A glutamate sits near the end of a helix, just ahead of a pair of glycines, on the surface of a RidA family protein from Cytophagales. This protein is the target, and the binder is a 79-residue miniprotein that faces it with two helices. All structures and changes in binding described here come from computation, not experiment.

Target sequence: MFKSLYYLTFTFTVFLVSCNSQSNPTTNEGAKTEAATEMDEATSKQIIKTDKAPNPVGPYNQAIMAGNTLYLAGQIAIKPESGEMITSSIEEEATQVMNNLKAILNEGGMDMNNVVHTTIYMTDLNDFGKVNEIYGSYFDNMAPSRVTVGVASLPKGAHLEISMIAVE

Starting binder sequence: NNAGLTPEQQREKERKYLRKKLPQLSDLLTRKAKDIKALQKEVGENDTPEARQELARVQSLYARTAAKYDRALARLNAL

Predicted structure:
Amino acid sequence: MFKSLYYLTFTFTVFLVSCNSQSNPTTNEGAKTEAATEMDEATSKQIIKTDKAPNPVGPYNQAIMAGNTLYLAGQIAIKPESGEMITSSIEEEATQVMNNLKAILNEGGMDMNNVVHTTIYMTDLNDFGKVNEIYGSYFDNMAPSRVTVGVASLPKGAHLEISMIAVE
Amino acid sequence: NNAGLTPEQQREKERKYLRKKLPQLSDLLTRKAKDIKALQKEVGENDTPEARQELARVQSLYARTAAKYDRALARLNAL
Repeated sequence: MFKSLYYLTFTFTVFLVSCNSQSNPTTNEGAKTEAATEMDEATSKQIIKTDKAPNPVGPYNQAIMAGNTLYLAGQIAIKPESGEMITSSIEEEATQVMNNLKAILNEGGMDMNNVVHTTIYMTDLNDFGKVNEIYGSYFDNMAPSRVTVGVASLPKGAHLEISMIAVE
Repeated sequence: NNAGLTPEQQREKERKYLRKKLPQLSDLLTRKAKDIKALQKEVGENDTPEARQELARVQSLYARTAAKYDRALARLNAL
């Protein structure tokens, strides 16, 4: 059995730190300050974006990583590859919504196991059982906390919208 | 849920999760490395603040993902 193949060291050298042979305190402070400034901007809030989820249609991002917490925008059943809305059934709509959220989670290096809270918006709560079955199939451990509410309408005539909060 | 699981059953469940997770993180790192290479070329050809910001953003996400991969591998080796 090749268990050792699962433990291959994965090393990437894509970051040039300006560590030259000169022991220059100003260079270290300058490099630290510039790298820290770029890193602080990137690490205080980081935009998560992927073409495997629908492009935003307004002034928002697909998700923001703040520290170890990922805040996902509400998703409706738009296919990322075509921009088309799923209108065929609530089951297919729920599947597309969950797949859009999953793609965003994966771009952040997370999965459904990291989700601690979901909010579900529905235009017809009679669909609750069908939506709940699809939604539940994405969790194989502890399900997150959840709010489910009925609403008068959703963008683009959607029947379902789901947002999530995930934690490392 | 760990309710009703023995300690060894809990460890085996975690091993199974990590064995699935590690390839997913590796694939993500490979994709981000490709993106970084393309962005480094773009900055070299057309150095703009926007291109530099995008490169820095992806490099930061790569480093975060690499650290997660290393922790997951260490955890799997400890189980």

In the starting model, the binder's first helix runs past that glutamate, E107, and the target loop from G109 to D111. Its second helix lies against the target strand from Q46 to I48 and reaches M65 and E168. Every substitution below is made in the binder, on the best design so far.

The first trial is R31A/E54Q. R31, on the first helix, forms a salt bridge with the target's E107, and E54, on the second, forms one with the target's K49. The variant scores far below the starting design. It has no reliably modelled pose, so its contacts are unknown. Removing both charges probably costs these ion pairs, though the blame cannot be divided between them.

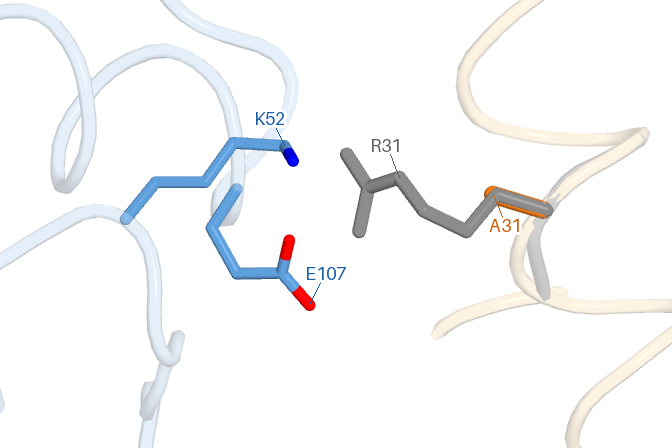
R31A near target K52 and E107, with the variant laid onto the earlier pose, the old side chain gray, the new one orange and target residues blue. The close-ups each come from a single predicted structure, whose polar contacts are dashed; the text counts only contacts that most of the models share.

K32R changes the neighboring lysine, which also pairs with the target's E107. The predicted effect is positive, and this becomes the best design so far. In a shifted pose, R32 keeps the salt bridge and adds a hydrogen bond to the E107 backbone. Arginine's broad guanidinium group offers more donors than lysine's amine, which likely lets it engage both parts of the glutamate.

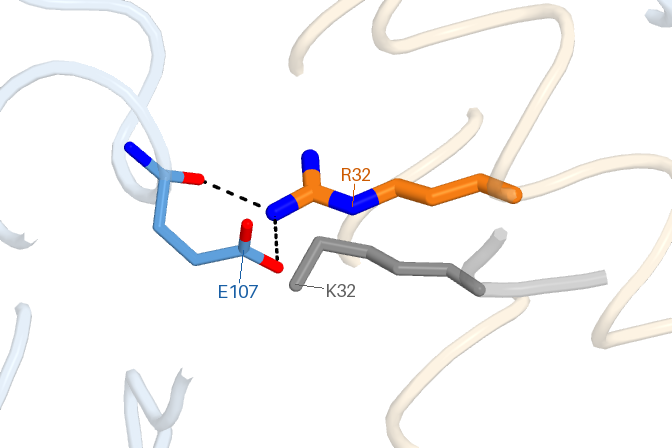
K32R beside target E107.

Next comes K21A/R64A/L73V. K21, on the first helix, pairs with the target's D111 and hydrogen bonds to the backbone of G109 and M110. R64, on the second, lies against the target's E41 and M65 and bonds to the G67 backbone, while L73 has no lasting contact. The combination is predicted to diminish binding. None of the new side chains holds on to the target, and a salt bridge gained between binder R71 and target E168 does not compensate. Shortening K21 and R64 is the likely cost, with their shares unknown.

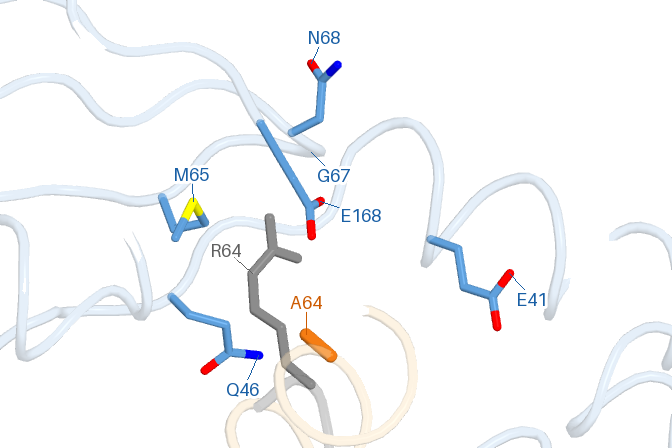
R64A among target E41, Q46, M65, G67, N68 and E168.

L61A trims a second-helix leucine that rests on the target's Q46 and I48. The result is a far poorer predicted binder, with no dependable pose. A methyl group presumably cannot cover the strand surface that leucine buries, which suggests that this nonpolar contact anchors the helix.

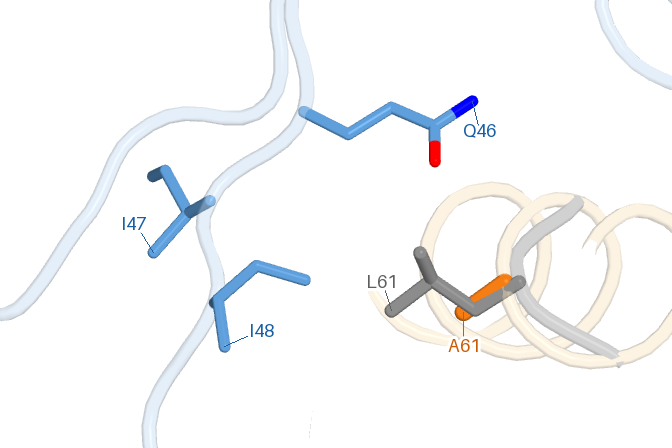
L61A near target Q46, I47 and I48, with the variant laid onto the earlier pose.

A63Y/L76M alters two second-helix positions. A63 only grazes the target's F10, and L76 makes no stable contact. The variant ranks about level with the best design so far and is not kept. Y63 settles against the target's T9, while M76 stays unengaged. An added contact at the edge of the interface need not improve a design.

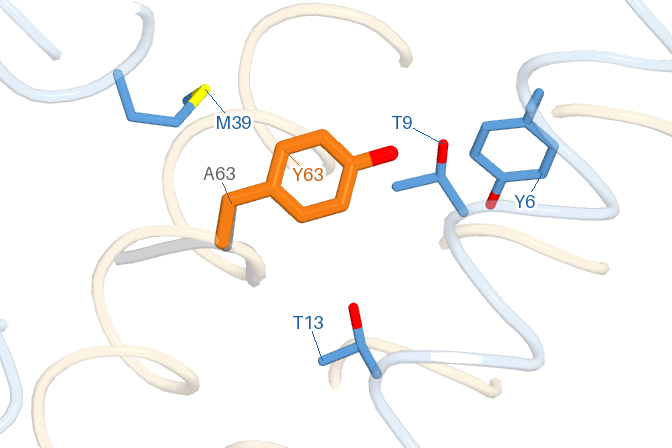
A63Y near target Y6, T9, T13 and M39, with the old binder laid onto the new pose.

In Y17L/L25F/Q59A, the first two substitutions face the target loop. Y17 hydrogen bonds to D111 and lies against D111 and N113, L25 sits on G109, and Q59 has no regular partner. The predicted effect is strongly negative. L17 loses its hold and F25 only brushes G109. As the pose moves, binder K13 loses its bond to target N141, and K21 loses its backbone bonds to the loop. The first helix appears to loosen, although no single substitution can be held responsible.

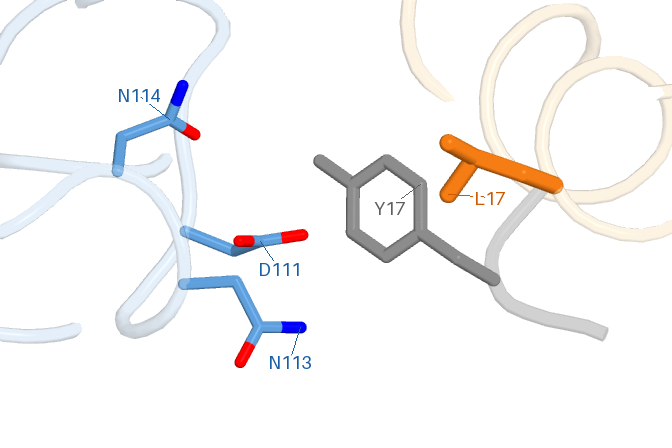
Y17L beside target D111, N113 and N114.

The next trial is P23K/A63V/K68M. P23, in the first helix, has no lasting target contact, and A63 skims F10. K68, on the second helix, bonds to the target's G109 backbone and both packs and pairs with E168. This variant scores far above the best design so far, and all three substitutions are carried forward. M68 keeps only the packing on E168, while K23 and V63 make no steady contact. In the shifted pose, binder Q24 takes over from K21 in bonding to the M110 backbone.

These contacts do not readily explain so large a gain. Replacing proline may regularize the helix, and methionine may be easier to bury than a charged lysine, but neither idea is tested separately.

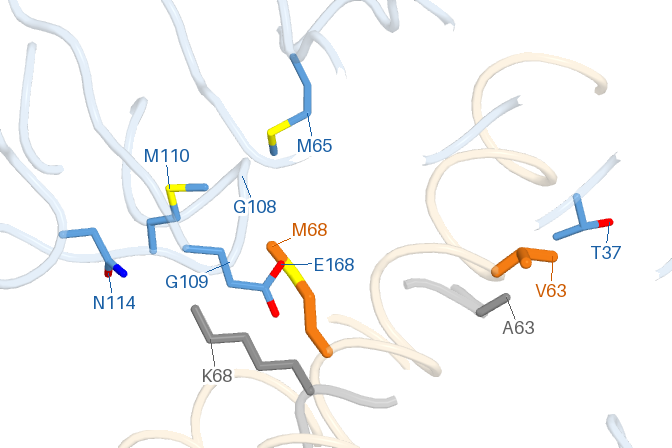
K68M and A63V with target T37, M65, G108, G109, M110, N114 and E168.

Y17F removes just the hydroxyl from the tyrosine that bonds to the target's D111 and packs against D111 and N113. The design ranks far worse. The pose moves, and F17 makes only glancing contact with either residue. The hydroxyl's bond to the aspartate probably holds the ring in place, consistent with the loss of contact seen for leucine, which also lacks a donor.

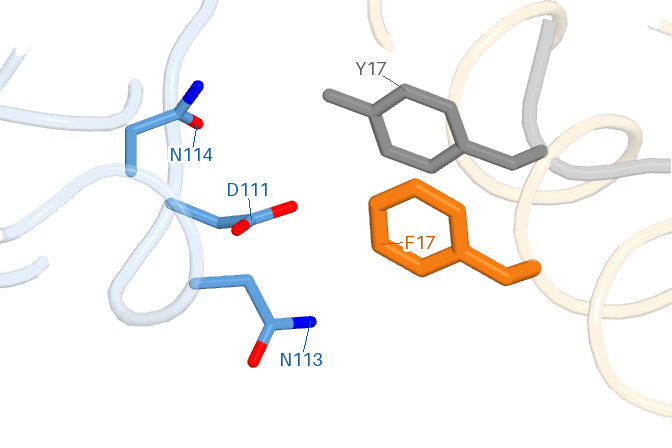
Y17F beside target D111, N113 and N114.

K21V/Q24H/L61Y involves both helices. K21 engages the target's D111 and G109 backbone, Q24 bonds to the M110 backbone, and L61 covers Q46 and I48. Predicted binding is greatly diminished. V21 loses touch with the target, and H24 turns to N106 and G109. Y61 keeps I48 but leaves Q46 for E107 and G108, bonding to the E107 backbone while binder R32 loses its own bond there. Binder R31 also ends up near the like-charged target K52. The new contacts seem to come at the expense of better ones, though the causes are entangled.

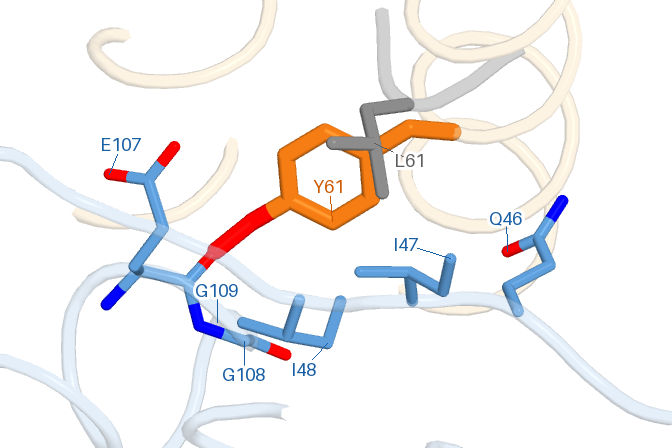
L61Y among target Q46, I47, I48, E107, G108 and G109.

Q24M/K34R replaces the glutamine bonded to the target's M110 backbone and a first-helix lysine with no regular partner. The predicted effect is negligible, and the pair is set aside. M24 rests on G109, and R34 remains free. Binder K21 trades its G109 bond for one to target N114, and M68 gains packing on G109. Lost and gained contacts may roughly cancel.

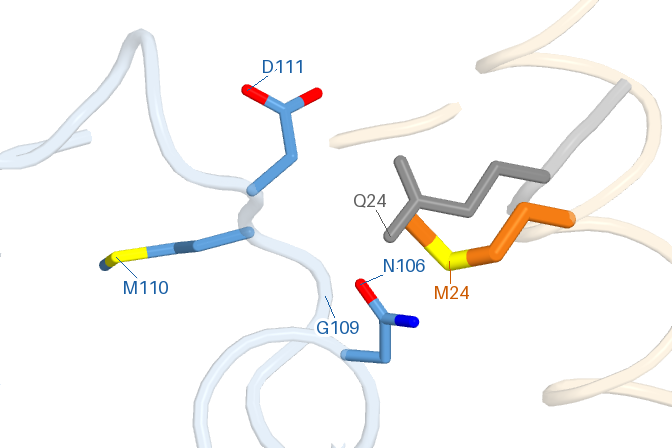
Q24M near target N106, G109, M110 and D111.

R19E/Q24M repeats that replacement of the M110-bonded glutamine and reverses the charge of R19, which has no stable target contact. Again the variant scores about the same and is not adopted. E19 finds no partner, M24 lies on G109 and M110, and K21 and M68 gain the same contacts as in the previous trial. Together, these trials suggest that packing can stand in for the hydrogen bond at position 24.

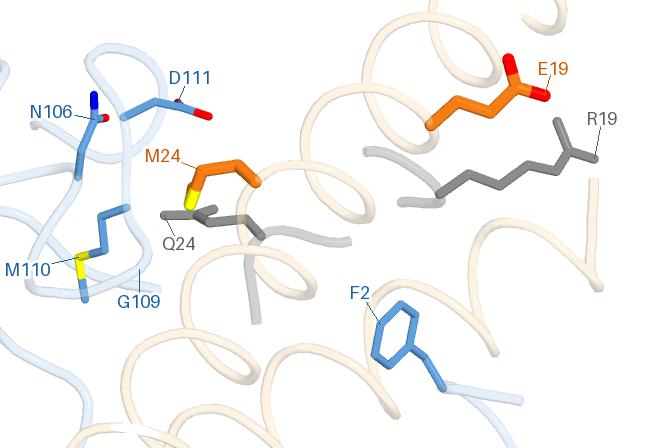
Q24M and R19E with target F2, N106, G109, M110 and D111.

L29R/R64H follows. L29, on the first helix, has no persistent contact at this stage. R64 packs against the target's Q46 and M65 and hydrogen bonds to Q46 and the G67 backbone. The pair is predicted to boost binding and becomes the best design so far. H64 gives up G67 but keeps the Q46 and M65 contacts and adds packing on E41, while M68 settles onto G109. A compact ring may fill this spot neatly while supplying the packing that alanine could not. R29 makes no steady contact, but an indirect contribution cannot be excluded.

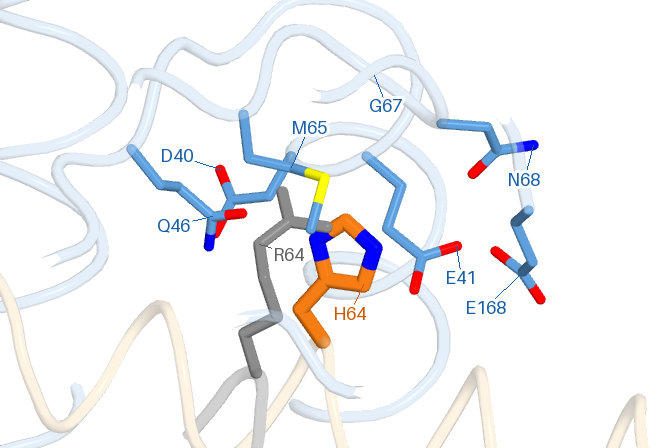
R64H among target D40, E41, Q46, M65, G67, N68 and E168.

L61H puts a polar ring in place of the leucine over the target's Q46 and I48. It is a poorer predicted binder. Like tyrosine, H61 keeps I48, leaves Q46 and bonds to the E107 backbone, and again R32 loses its bond there. H64 gains a bond to the G67 backbone, to no net benefit. A donor at position 61 may compete with R32 while covering the strand less well than leucine.

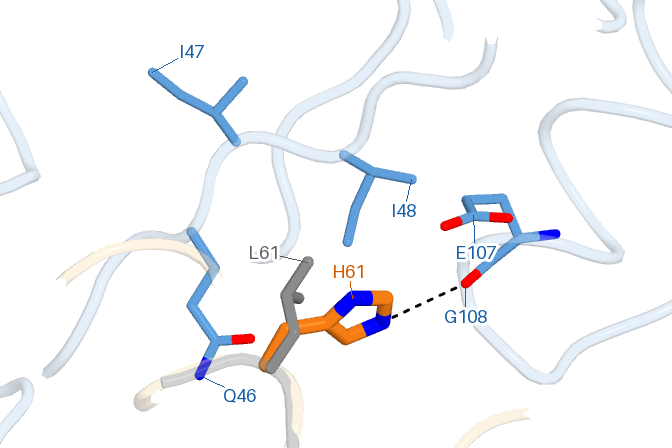
L61H among target Q46, I47, I48, E107 and G108.

Q24M/R57Y/L61F changes the glutamine at the target's M110, the leucine over Q46 and I48, and R57 on the second helix. R57 bonds to the target's I47 backbone and packs on I47 and K49, despite sharing the lysine's charge. The variant ranks far worse. M24 lies on G109 and M110, Y57 keeps the backbone bond without the packing, and F61 touches only I48. H64 also loses its bond to Q46. Since Q24M appeared harmless earlier, suspicion falls on the aromatic pair, and every ring tried at position 61 has lost contact with Q46.

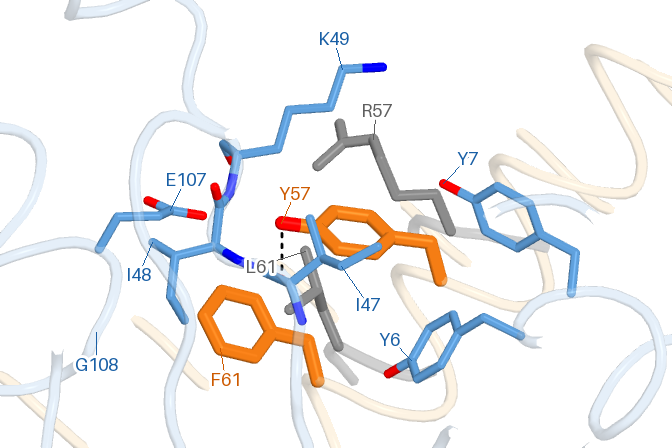
R57Y and L61F with target Y6, Y7, I47, I48, K49, E107 and G108.

L55M exchanges a second-helix leucine that has no consistent target contact. Predicted binding is essentially unchanged, so leucine stays. The pose shifts, but M55 is likewise unengaged, as might be expected of a conservative change outside the interface.

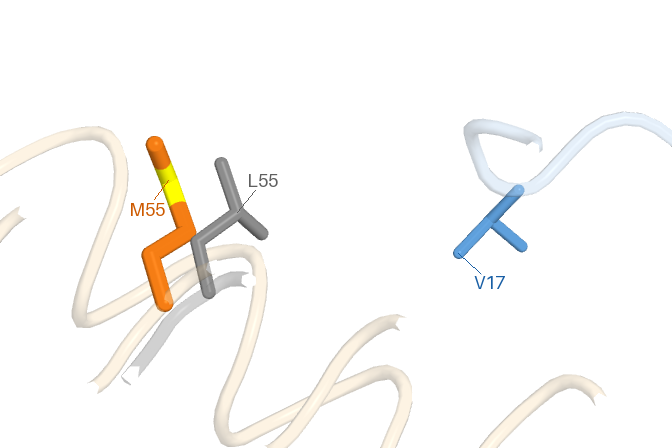
L55M near target V17.

The best design overall carries P23K/L29R/K32R/A63V/R64H/K68M. It ranks far better than the start, and its interface is predicted with confidence.

Final binder sequence: NNAGLTPEQQREKERKYLRKKLKQLSDLRTRRAKDIKALQKEVGENDTPEARQELARVQSLYVHTAAMYDRALARLNAL

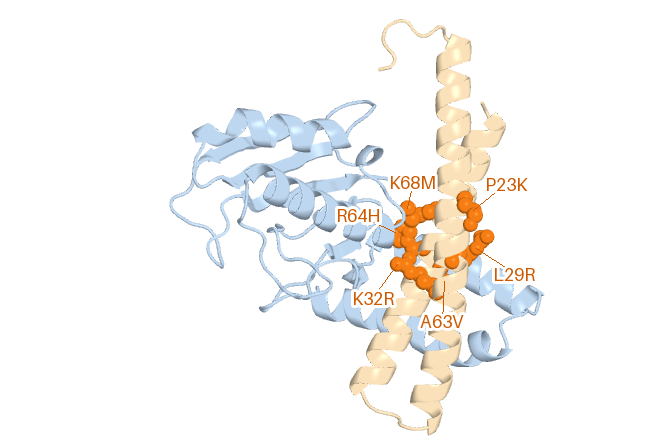
The whole final complex, with the target pale blue, the binder pale orange and side chains that differ from the start as orange spheres.

Against this target, the predictions favor polar contacts along the binder's first helix. Position 17 calls for tyrosine, with its hydroxyl on the target's D111, and position 32 prefers arginine to lysine at E107. The binder's K21, L25, R31, E54 and R57 are worth keeping, though each was replaced only alongside other residues.

On the second helix, the predictions favor close packing: leucine at 61 over the target's Q46 and I48, histidine at 64 against E41, Q46 and M65, and methionine at 68 on G109 and E168. The last two earned their places only in combinations, as did lysine at 23, arginine at 29 and valine at 63, which rests on target T37 in the final model. Positions 24 and 55 appear to tolerate methionine. The changes to avoid are removing the hydroxyl at 17, shrinking position 61 or giving it a ring, and stripping away the charged side chains that meet the target's E107, D111 and K49.